Student: The target is the YbaK/aminoacyl-tRNA synthetase-associated domain-containing protein from Sorangium cellulosum.

Target sequence: MGAAMADELVSHHVRGFARERPCDFESSDPGAVAGWLEGKLGYAVTVPAVSGARLLGARLCQIGETRTAALMYESGDKPLTVFVPPPGSDAATAARALAGRGVGCTRGPLGNAICARSVEQPVLAVAEVDVAALAPALGRP

Starting binder: HRFRRWFIRLLRRRRRRFRRLARRFNIGDALEEFERYAELFEEAEADEEDEGEDEEDEIVRRLYELMMELEAAA

Structure prediction before any mutation:
Amino acid sequence: MGAAMADELVSHHVRGFARERPCDFESSDPGAVAGWLEGKLGYAVTVPAVSGARLLGARLCQIGETRTAALMYESGDKPLTVFVPPPGSDAATAARALAGRGVGCTRGPLGNAICARSVEQPVLAVAEVDVAALAPALGRP
Amino acid sequence: HRFRRWFIRLLRRRRRRFRRLARRFNIGDALEEFERYAELFEEAEADEEDEGEDEEDEIVRRLYELMMELEAAA
Repeated sequence: MGAAMADELVSHHVRGFARERPCDFESSDPGAVAGWLEGKLGYAVTVPAVSGARLLGARLCQIGETRTAALMYESGDKPLTVFVPPPGSDAATAARALAGRGVGCTRGPLGNAICARSVEQPVLAVAEVDVAALAPALGRP
Repeated sequence: HRFRRWFIRLLRRRRRRFRRLARRFNIGDALEEFERYAELFEEAEADEEDEGEDEEDEIVRRLYELMMELEAAA
């Protein structure tokens, strides 16, 4: 993953959670969140189950030139963002490259974890927990 | 909210780190600016409207940029 992409993901993660109301749409219901996102963005979003994390809702963000779904979770009282980029975007390409065949992780510029999964739908997760915790939480048994 | 407290704790940890680095590296101007924006964020809401584009997002964006600049200088 390039340094510019990692910086942009972590910037959106931090800026989102620093807001008084982080989510543009607050809901713990994955179906409601997916419906809202598809209505706003025009592409289908599957809300991943993340072990030990609670869905808070979603926000919209711009990564490069592309409007992108950001799913917001709480994991152990810490913020977690899962970006679900549209097909054909640079972020989707970065997710596939980082994920490889399963789940792949790197360290972000603030020492946070950035993990990707490309099975089903490419996603990029940014968390304040260690890579050792985030990778299994994002993976499937 | 509680994640605003999380962000304030992040700022405080970074401030301590950057003050230590300032003893070895010439980062005083960037550190002064970082501390100014951190104080603005911690003391009050900068925008009474609270909708759409707000001044707090610009403060947080600037803080993030300064953190990256300060980390790169070390």

Tutor: All the structures and binding outcomes here are computed, not measured.

Student: In helix 3, binder Asp57 forms a salt bridge with target Arg15, and Val60 rests against target Arg15 and Ala18. Could D57Y+V60L cost the binder some grip?

Tutor: Yes, the predicted grip loosens sharply, and no reliable pose emerges. Losing the charge pair may matter, but the edits can't be separated.

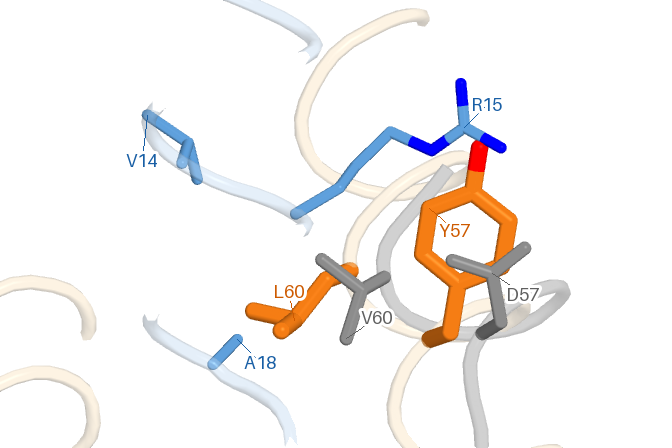
D57Y+V60L overlaid on the earlier pose, with old side chains gray, new ones orange, and target Val14, Arg15 and Ala18 blue. Here and below, any dashes link polar atoms that lie close in one sampled model; the description keeps to bonds found in a majority of the models.

Student: Trp6, in binder helix 1, contacts target Val14, Phe17, Pro79 and Glu128. Does W6Y compromise recognition?

Tutor: Yes, predicted recognition suffers badly, with no convincing placement. Tyrosine's single ring probably covers this largely hydrophobic patch less well.

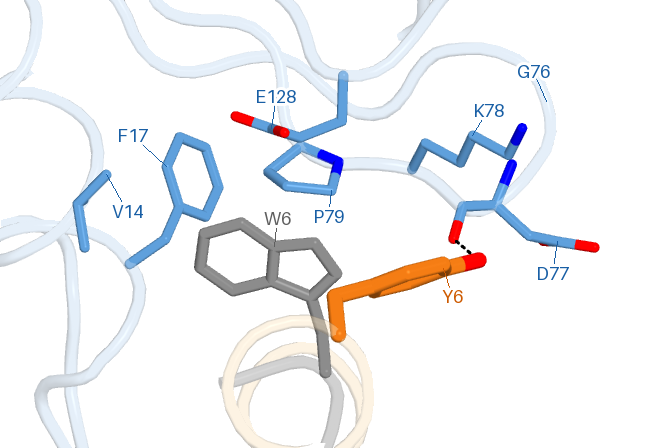
W6Y near target Val14, Phe17, Pro79 and Glu128.

Student: Binder Glu48, in a loop, has no lasting target contact. Is E48K an improvement?

Tutor: No, predicted binding is about level. Lysine also stays clear, probably why the charge reversal matters little. The start remains the working design.

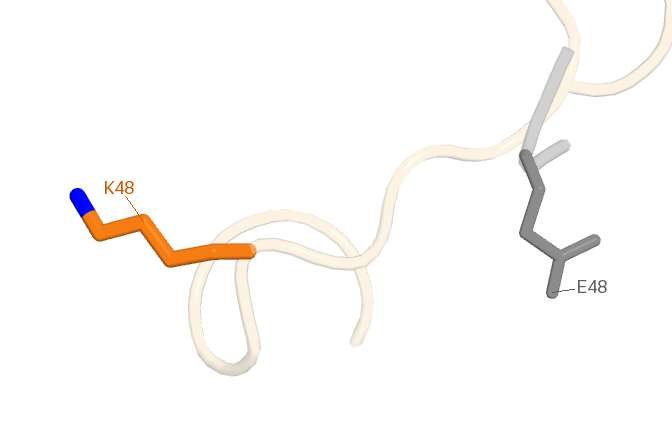
E48K, with no target residue close enough to draw.

Student: Binder Arg4 contacts target Ala18, Arg19 and Glu20. Tyr64 hydrogen-bonds to target Asp7 and touches Val10, Ser11 and Leu110. Could R4Y+W6F+Y64N weaken the grip?

Tutor: Yes, the modelled grip is far weaker, without a dependable pose. Shrinking Trp6 again is one suspect among three.

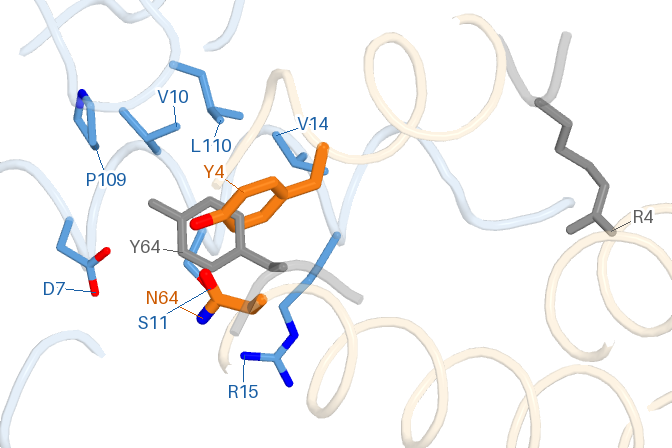
R4Y and Y64N overlaid, with target Asp7, Ser11 and Leu110.

Student: Does Y64A alone, removing that ring and its hydrogen bonds, compromise recognition?

Tutor: No, predicted recognition improves, and this becomes the working design. Ala64 touches target Ser11, while binder Met68 now reaches target Asp7. A small side chain may let helix 3 settle more comfortably.

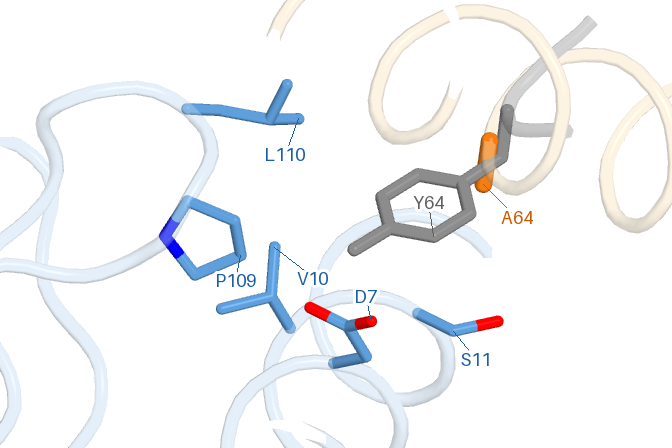
Y64A beside target Asp7, Val10 and Ser11.

Student: Binder Arg2 pairs with target Glu74 and Asp77, and Phe3 lies against target Phe17, Leu56, Glu74, Lys78 and Pro79. Does R2H+F3E+V60Y improve binding?

Tutor: No, it is a large predicted regression, with no trustworthy pose. Losing salt bridges and putting charge against nonpolar residues could both contribute.

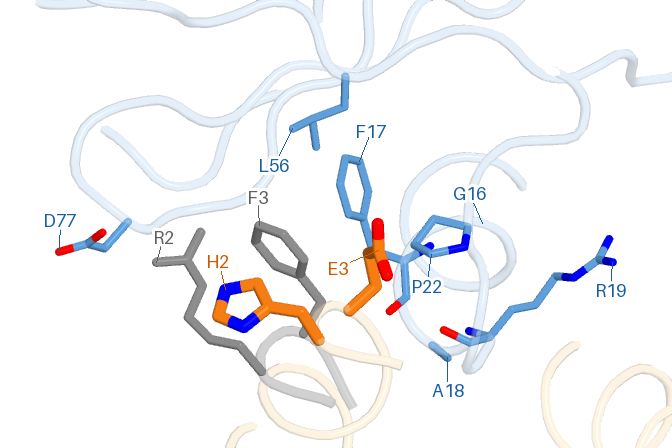
R2H and F3E overlaid, with target Phe17, Leu56 and Asp77.

Student: Binder Met68 touches target Asp7, Ser11, Pro109 and Leu110. Could R4Y+D57M+M68Y, also replacing Arg4 and Asp57, cost some grip?

Tutor: Yes, a great deal in the prediction, and the placement is uncertain. Three contacts change together, so the cause is unclear.

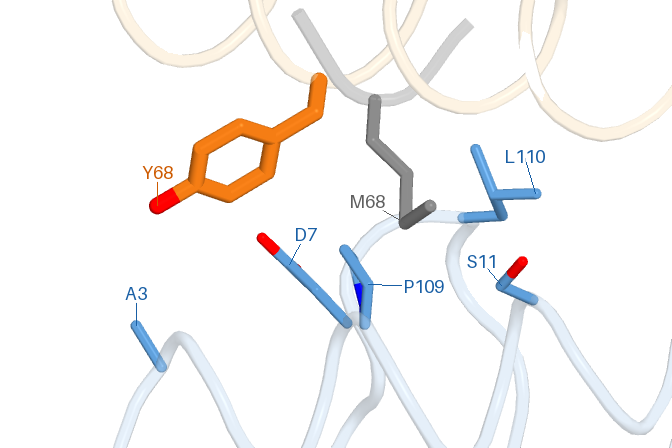
M68Y overlaid, with target Asp7, Pro109 and Leu110.

Student: Binder His1 grazes target Glu20, and Arg61 leans on target Arg15. Does H1F+F3W+R61F compromise recognition?

Tutor: Yes, predicted recognition declines. Trp3 adds target Pro22 and Asp77, and both phenylalanines keep the old contacts. But Asp57's salt bridge goes, as does binder Arg14's hydrogen bond to the target Leu110 backbone, perhaps offsetting the added packing.

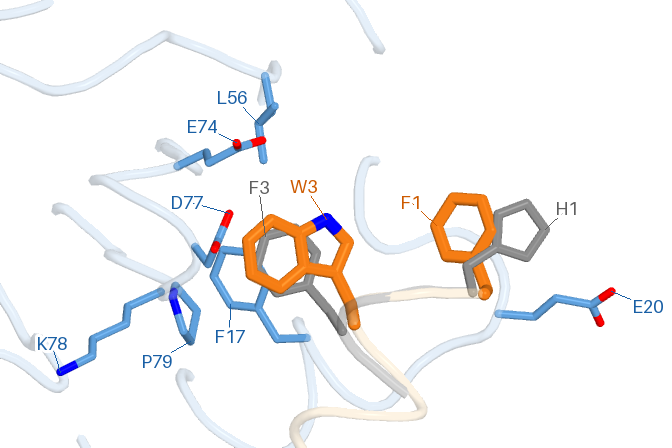
H1F and F3W with target Phe17, Glu20 and Pro79.

Student: Binder Ala64 sits against target Ser11. Is R4Y+W6Q+A64S an improvement?

Tutor: No, computed binding falls steeply, leaving no reliable pose. Polar glutamine seems ill-suited to Trp6's patch, though it isn't tested alone.

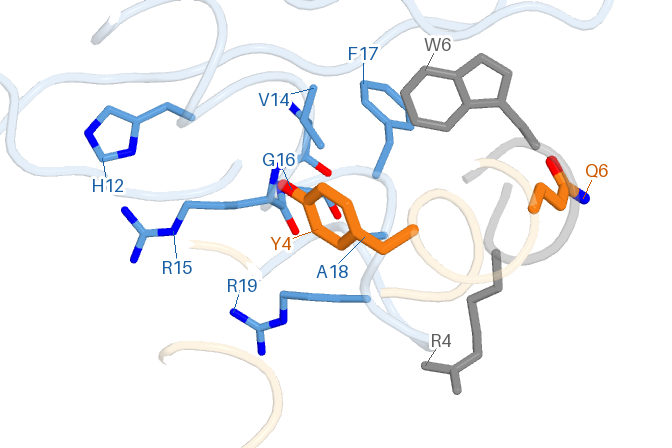
R4Y and W6Q overlaid, with target Val14, Phe17 and Arg19.

Student: Could W6L+R14I, replacing that tryptophan and the arginine bonded to target Leu110, loosen the grip?

Tutor: Yes, the predicted grip loosens and the binder shifts. Leu6 leaves target Val14 and Glu128 for Glu74, Asp77 and Lys78, while Ile14 rests on Leu110. This suggests that tryptophan helps hold helix 1 in position.

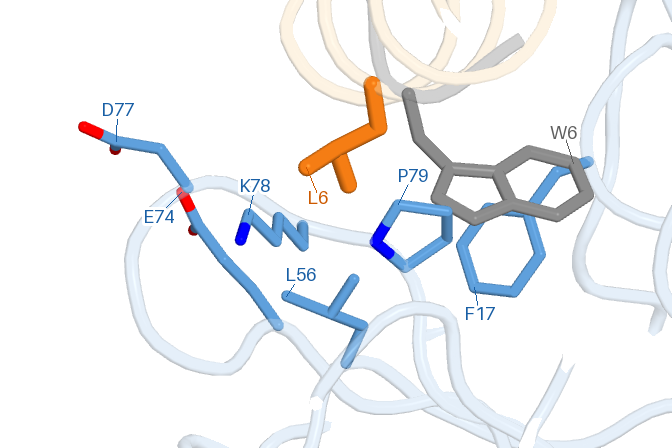
W6L in the new pose, with target Phe17, Asp77 and Pro79.

Student: Does R61M alone, at the contact with target Arg15, compromise recognition?

Tutor: Yes, modelled recognition worsens. Methionine still touches Arg15, but Asp57's salt bridge and Arg14's hydrogen bond vanish, and binder Glu53 and Glu56 approach the like-charged target Glu20. Arg61 may help position this acidic stretch.

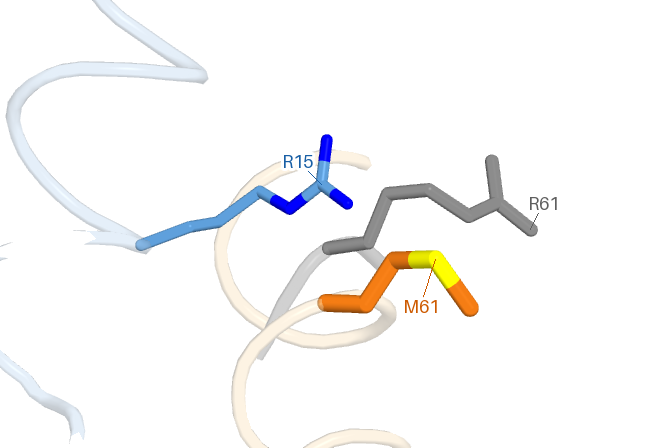
R61M beside target Arg15.

Student: Binder Phe7 covers target Val14 and Ala18. Does F7W+R61W improve binding?

Tutor: No, predicted binding is much worse, with no credible pose. Trp7 may be too bulky, but losing Arg61 was already costly.

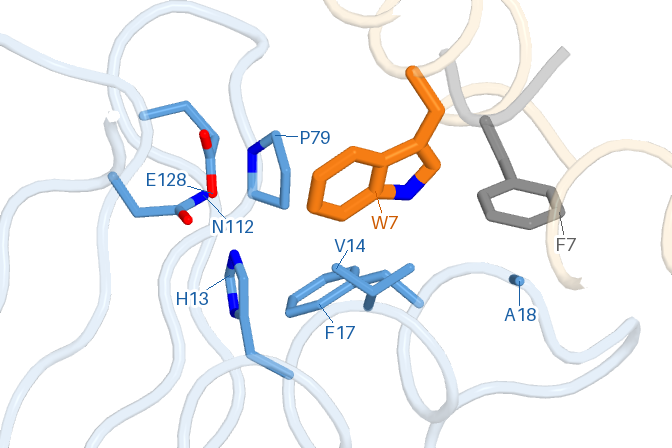
F7W near target Val14, Phe17 and Ala18.

Student: Phe41, in binder helix 2, has no lasting contact, and Glu71 skims target Pro109 and Leu110. Could F41Y+E71Y cost some grip?

Tutor: No, the predicted grip stays about as before. Tyr41 hydrogen-bonds to the target Ala18 backbone and Tyr71 settles on Pro109 and Leu110. The Asp57 and Arg14 bonds disappear, possibly cancelling those gains. The working design stands.

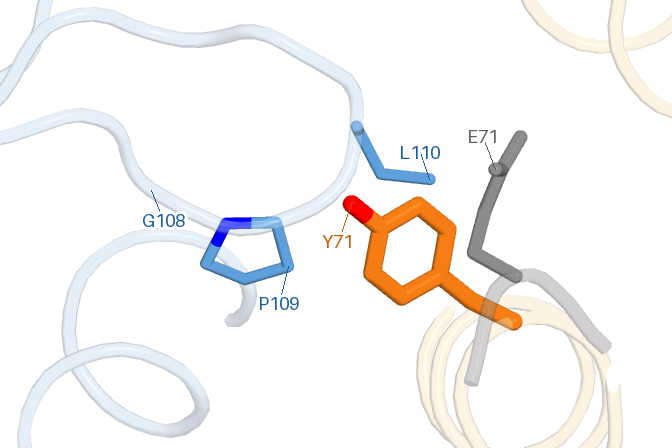
E71Y beside target Pro109 and Leu110.

Student: Does F3L, removing the ring beside target Phe17, Leu56 and Pro79, compromise recognition?

Tutor: No, predicted recognition is essentially unaffected. Leucine loses Leu56 but keeps Phe17 and Pro79, so a nonpolar side chain may suffice. The working design retains Phe3.

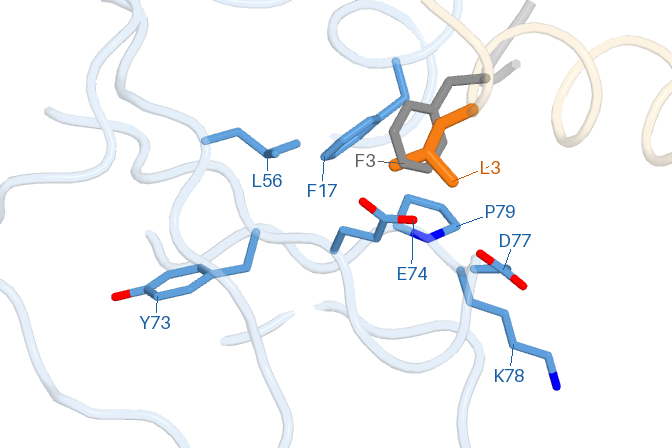
F3L with target Phe17, Leu56 and Pro79.

Student: Is F41L+R61F, changing the noncontacting Phe41 and the arginine against target Arg15, an improvement?

Tutor: No, it is a major predicted regression, without a settled pose. That fits the other Arg61 replacements, though Leu41 might also disturb the binder's fold.

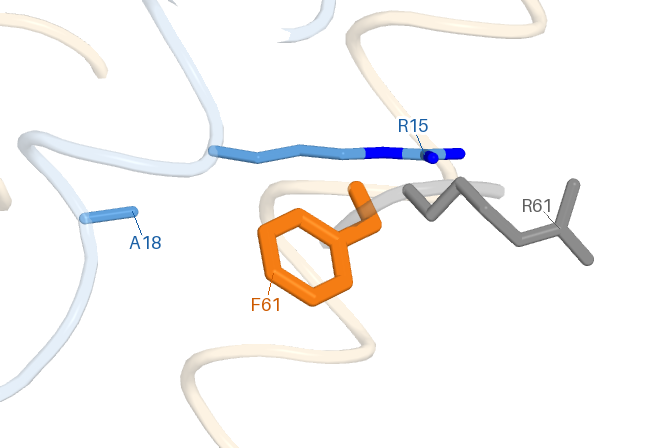
R61F near target Arg15 and Ala18.

Student: Could R2K+F41I+V60A, altering the partners of target Glu74 and Ala18 along with Phe41, weaken the grip?

Tutor: Yes, the computed grip is far looser and the pose unresolved. Lysine keeps the charge, but its different geometry or lost packing at the other positions could be responsible.

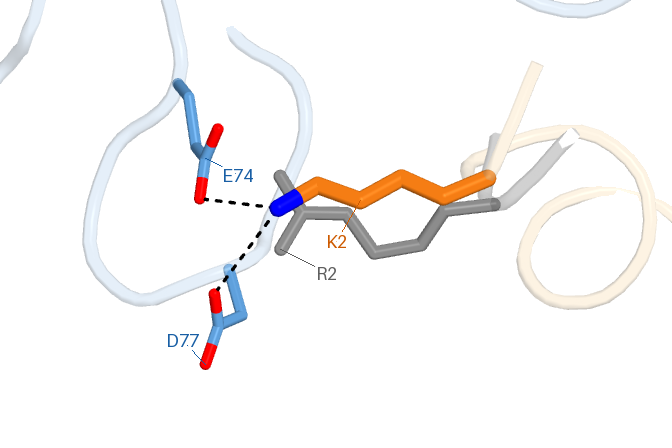
R2K near target Glu74 and Asp77.

Student: His1 only brushes target Glu20, and binder Ile27, in a loop, makes no lasting contact. Does H1S+I27L compromise recognition?

Tutor: No, predicted recognition improves, giving a new working design. Ser1 lightly touches target Arg19, Glu20 and Pro22, and Leu27 stays clear. These contacts don't explain the gain.

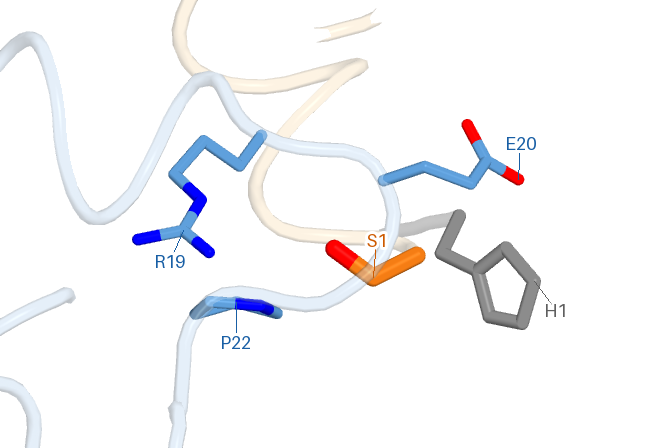
H1S near target Arg19, Glu20 and Pro22.

Student: Binder Ile8 and Phe18 lack lasting contacts, while Val60 meets target Arg15 and Ala18. Does I8L+F18Y+V60I improve binding?

Tutor: Yes, a predicted improvement, and all three enter the working design. Ile60 additionally reaches target Arg19, Tyr18 grazes target Leu110, and Leu8 stays clear. Asp57 switches from Arg15 to Arg19, and binder Leu10 meets target Val14, although Arg14's hydrogen bond is lost. Fuller packing may help, but no edit can take sole credit.

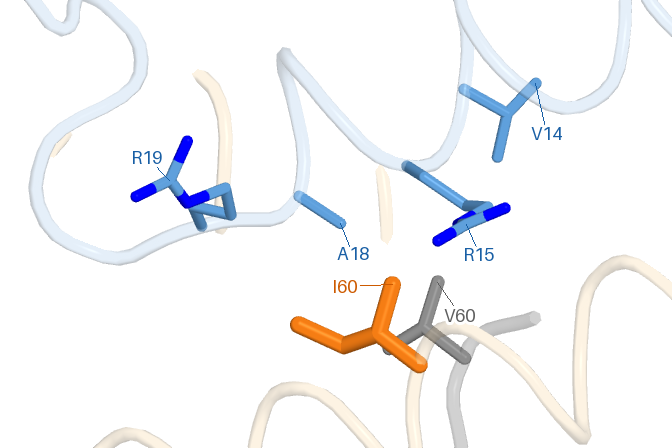
V60I with target Arg15, Ala18 and Arg19.

Student: Binder Asp50, in a loop, lacks steady contact, and Ala64 now touches target Ser11 and Arg15. Could D50R+A64H cost some grip?

Tutor: Yes, the predicted grip loosens greatly. Arg50 barely reaches target Glu20. His64 adds target Val10, but the Leu10 contact with Val14 and the Ile60 contact with Arg19 are lost. The ring may wedge the helices apart, though it isn't tested alone.

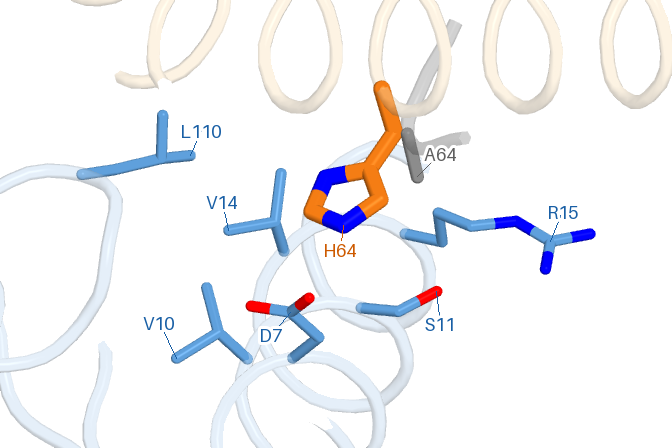
A64H beside target Val10, Ser11 and Arg15.

Student: Which design is best overall?

Tutor: The one carrying H1S+I8L+F18Y+I27L+V60I+Y64A, with a confidently modelled interface and far better predicted binding than the start.

Final binder: SRFRRWFLRLLRRRRRRYRRLARRFNLGDALEEFERYAELFEEAEADEEDEGEDEEDEIIRRLAELMMELEAAA

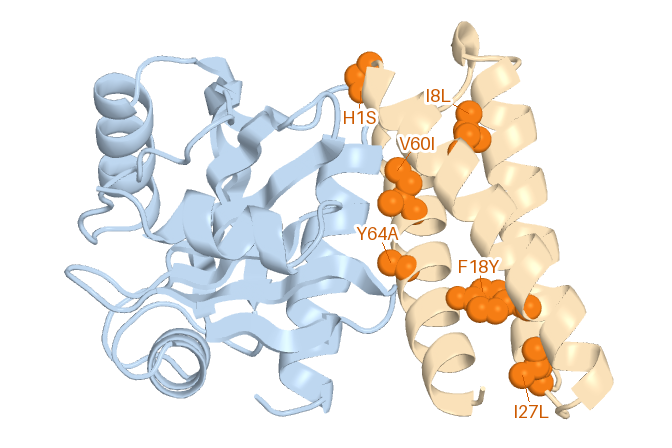
The final complex, with the target pale blue, the binder pale orange and changed side chains as orange spheres.

Student: What does this target want from a binder?

Tutor: The predictions favor a hydrophobic face on helix 1 against target Val14, Phe17, Ala18 and Pro79. That means tryptophan at binder position 6, phenylalanine or leucine at 3, and Phe7 and Leu10 alongside. Arg2 supplies a charge partner for target Glu74, though it was never edited alone.

On helix 3, they favor Arg61 against target Arg15, a small alanine at 64 facing Ser11, and, less certainly, Ile60 and an acidic Asp57 by Arg19. Met67, Met68 and Glu71 cover target Leu110.

They argue against shrinking Trp6, making position 61 hydrophobic, or putting a ring at 64. Extra contacts alone are no guide, since several variants gain them without better predicted binding.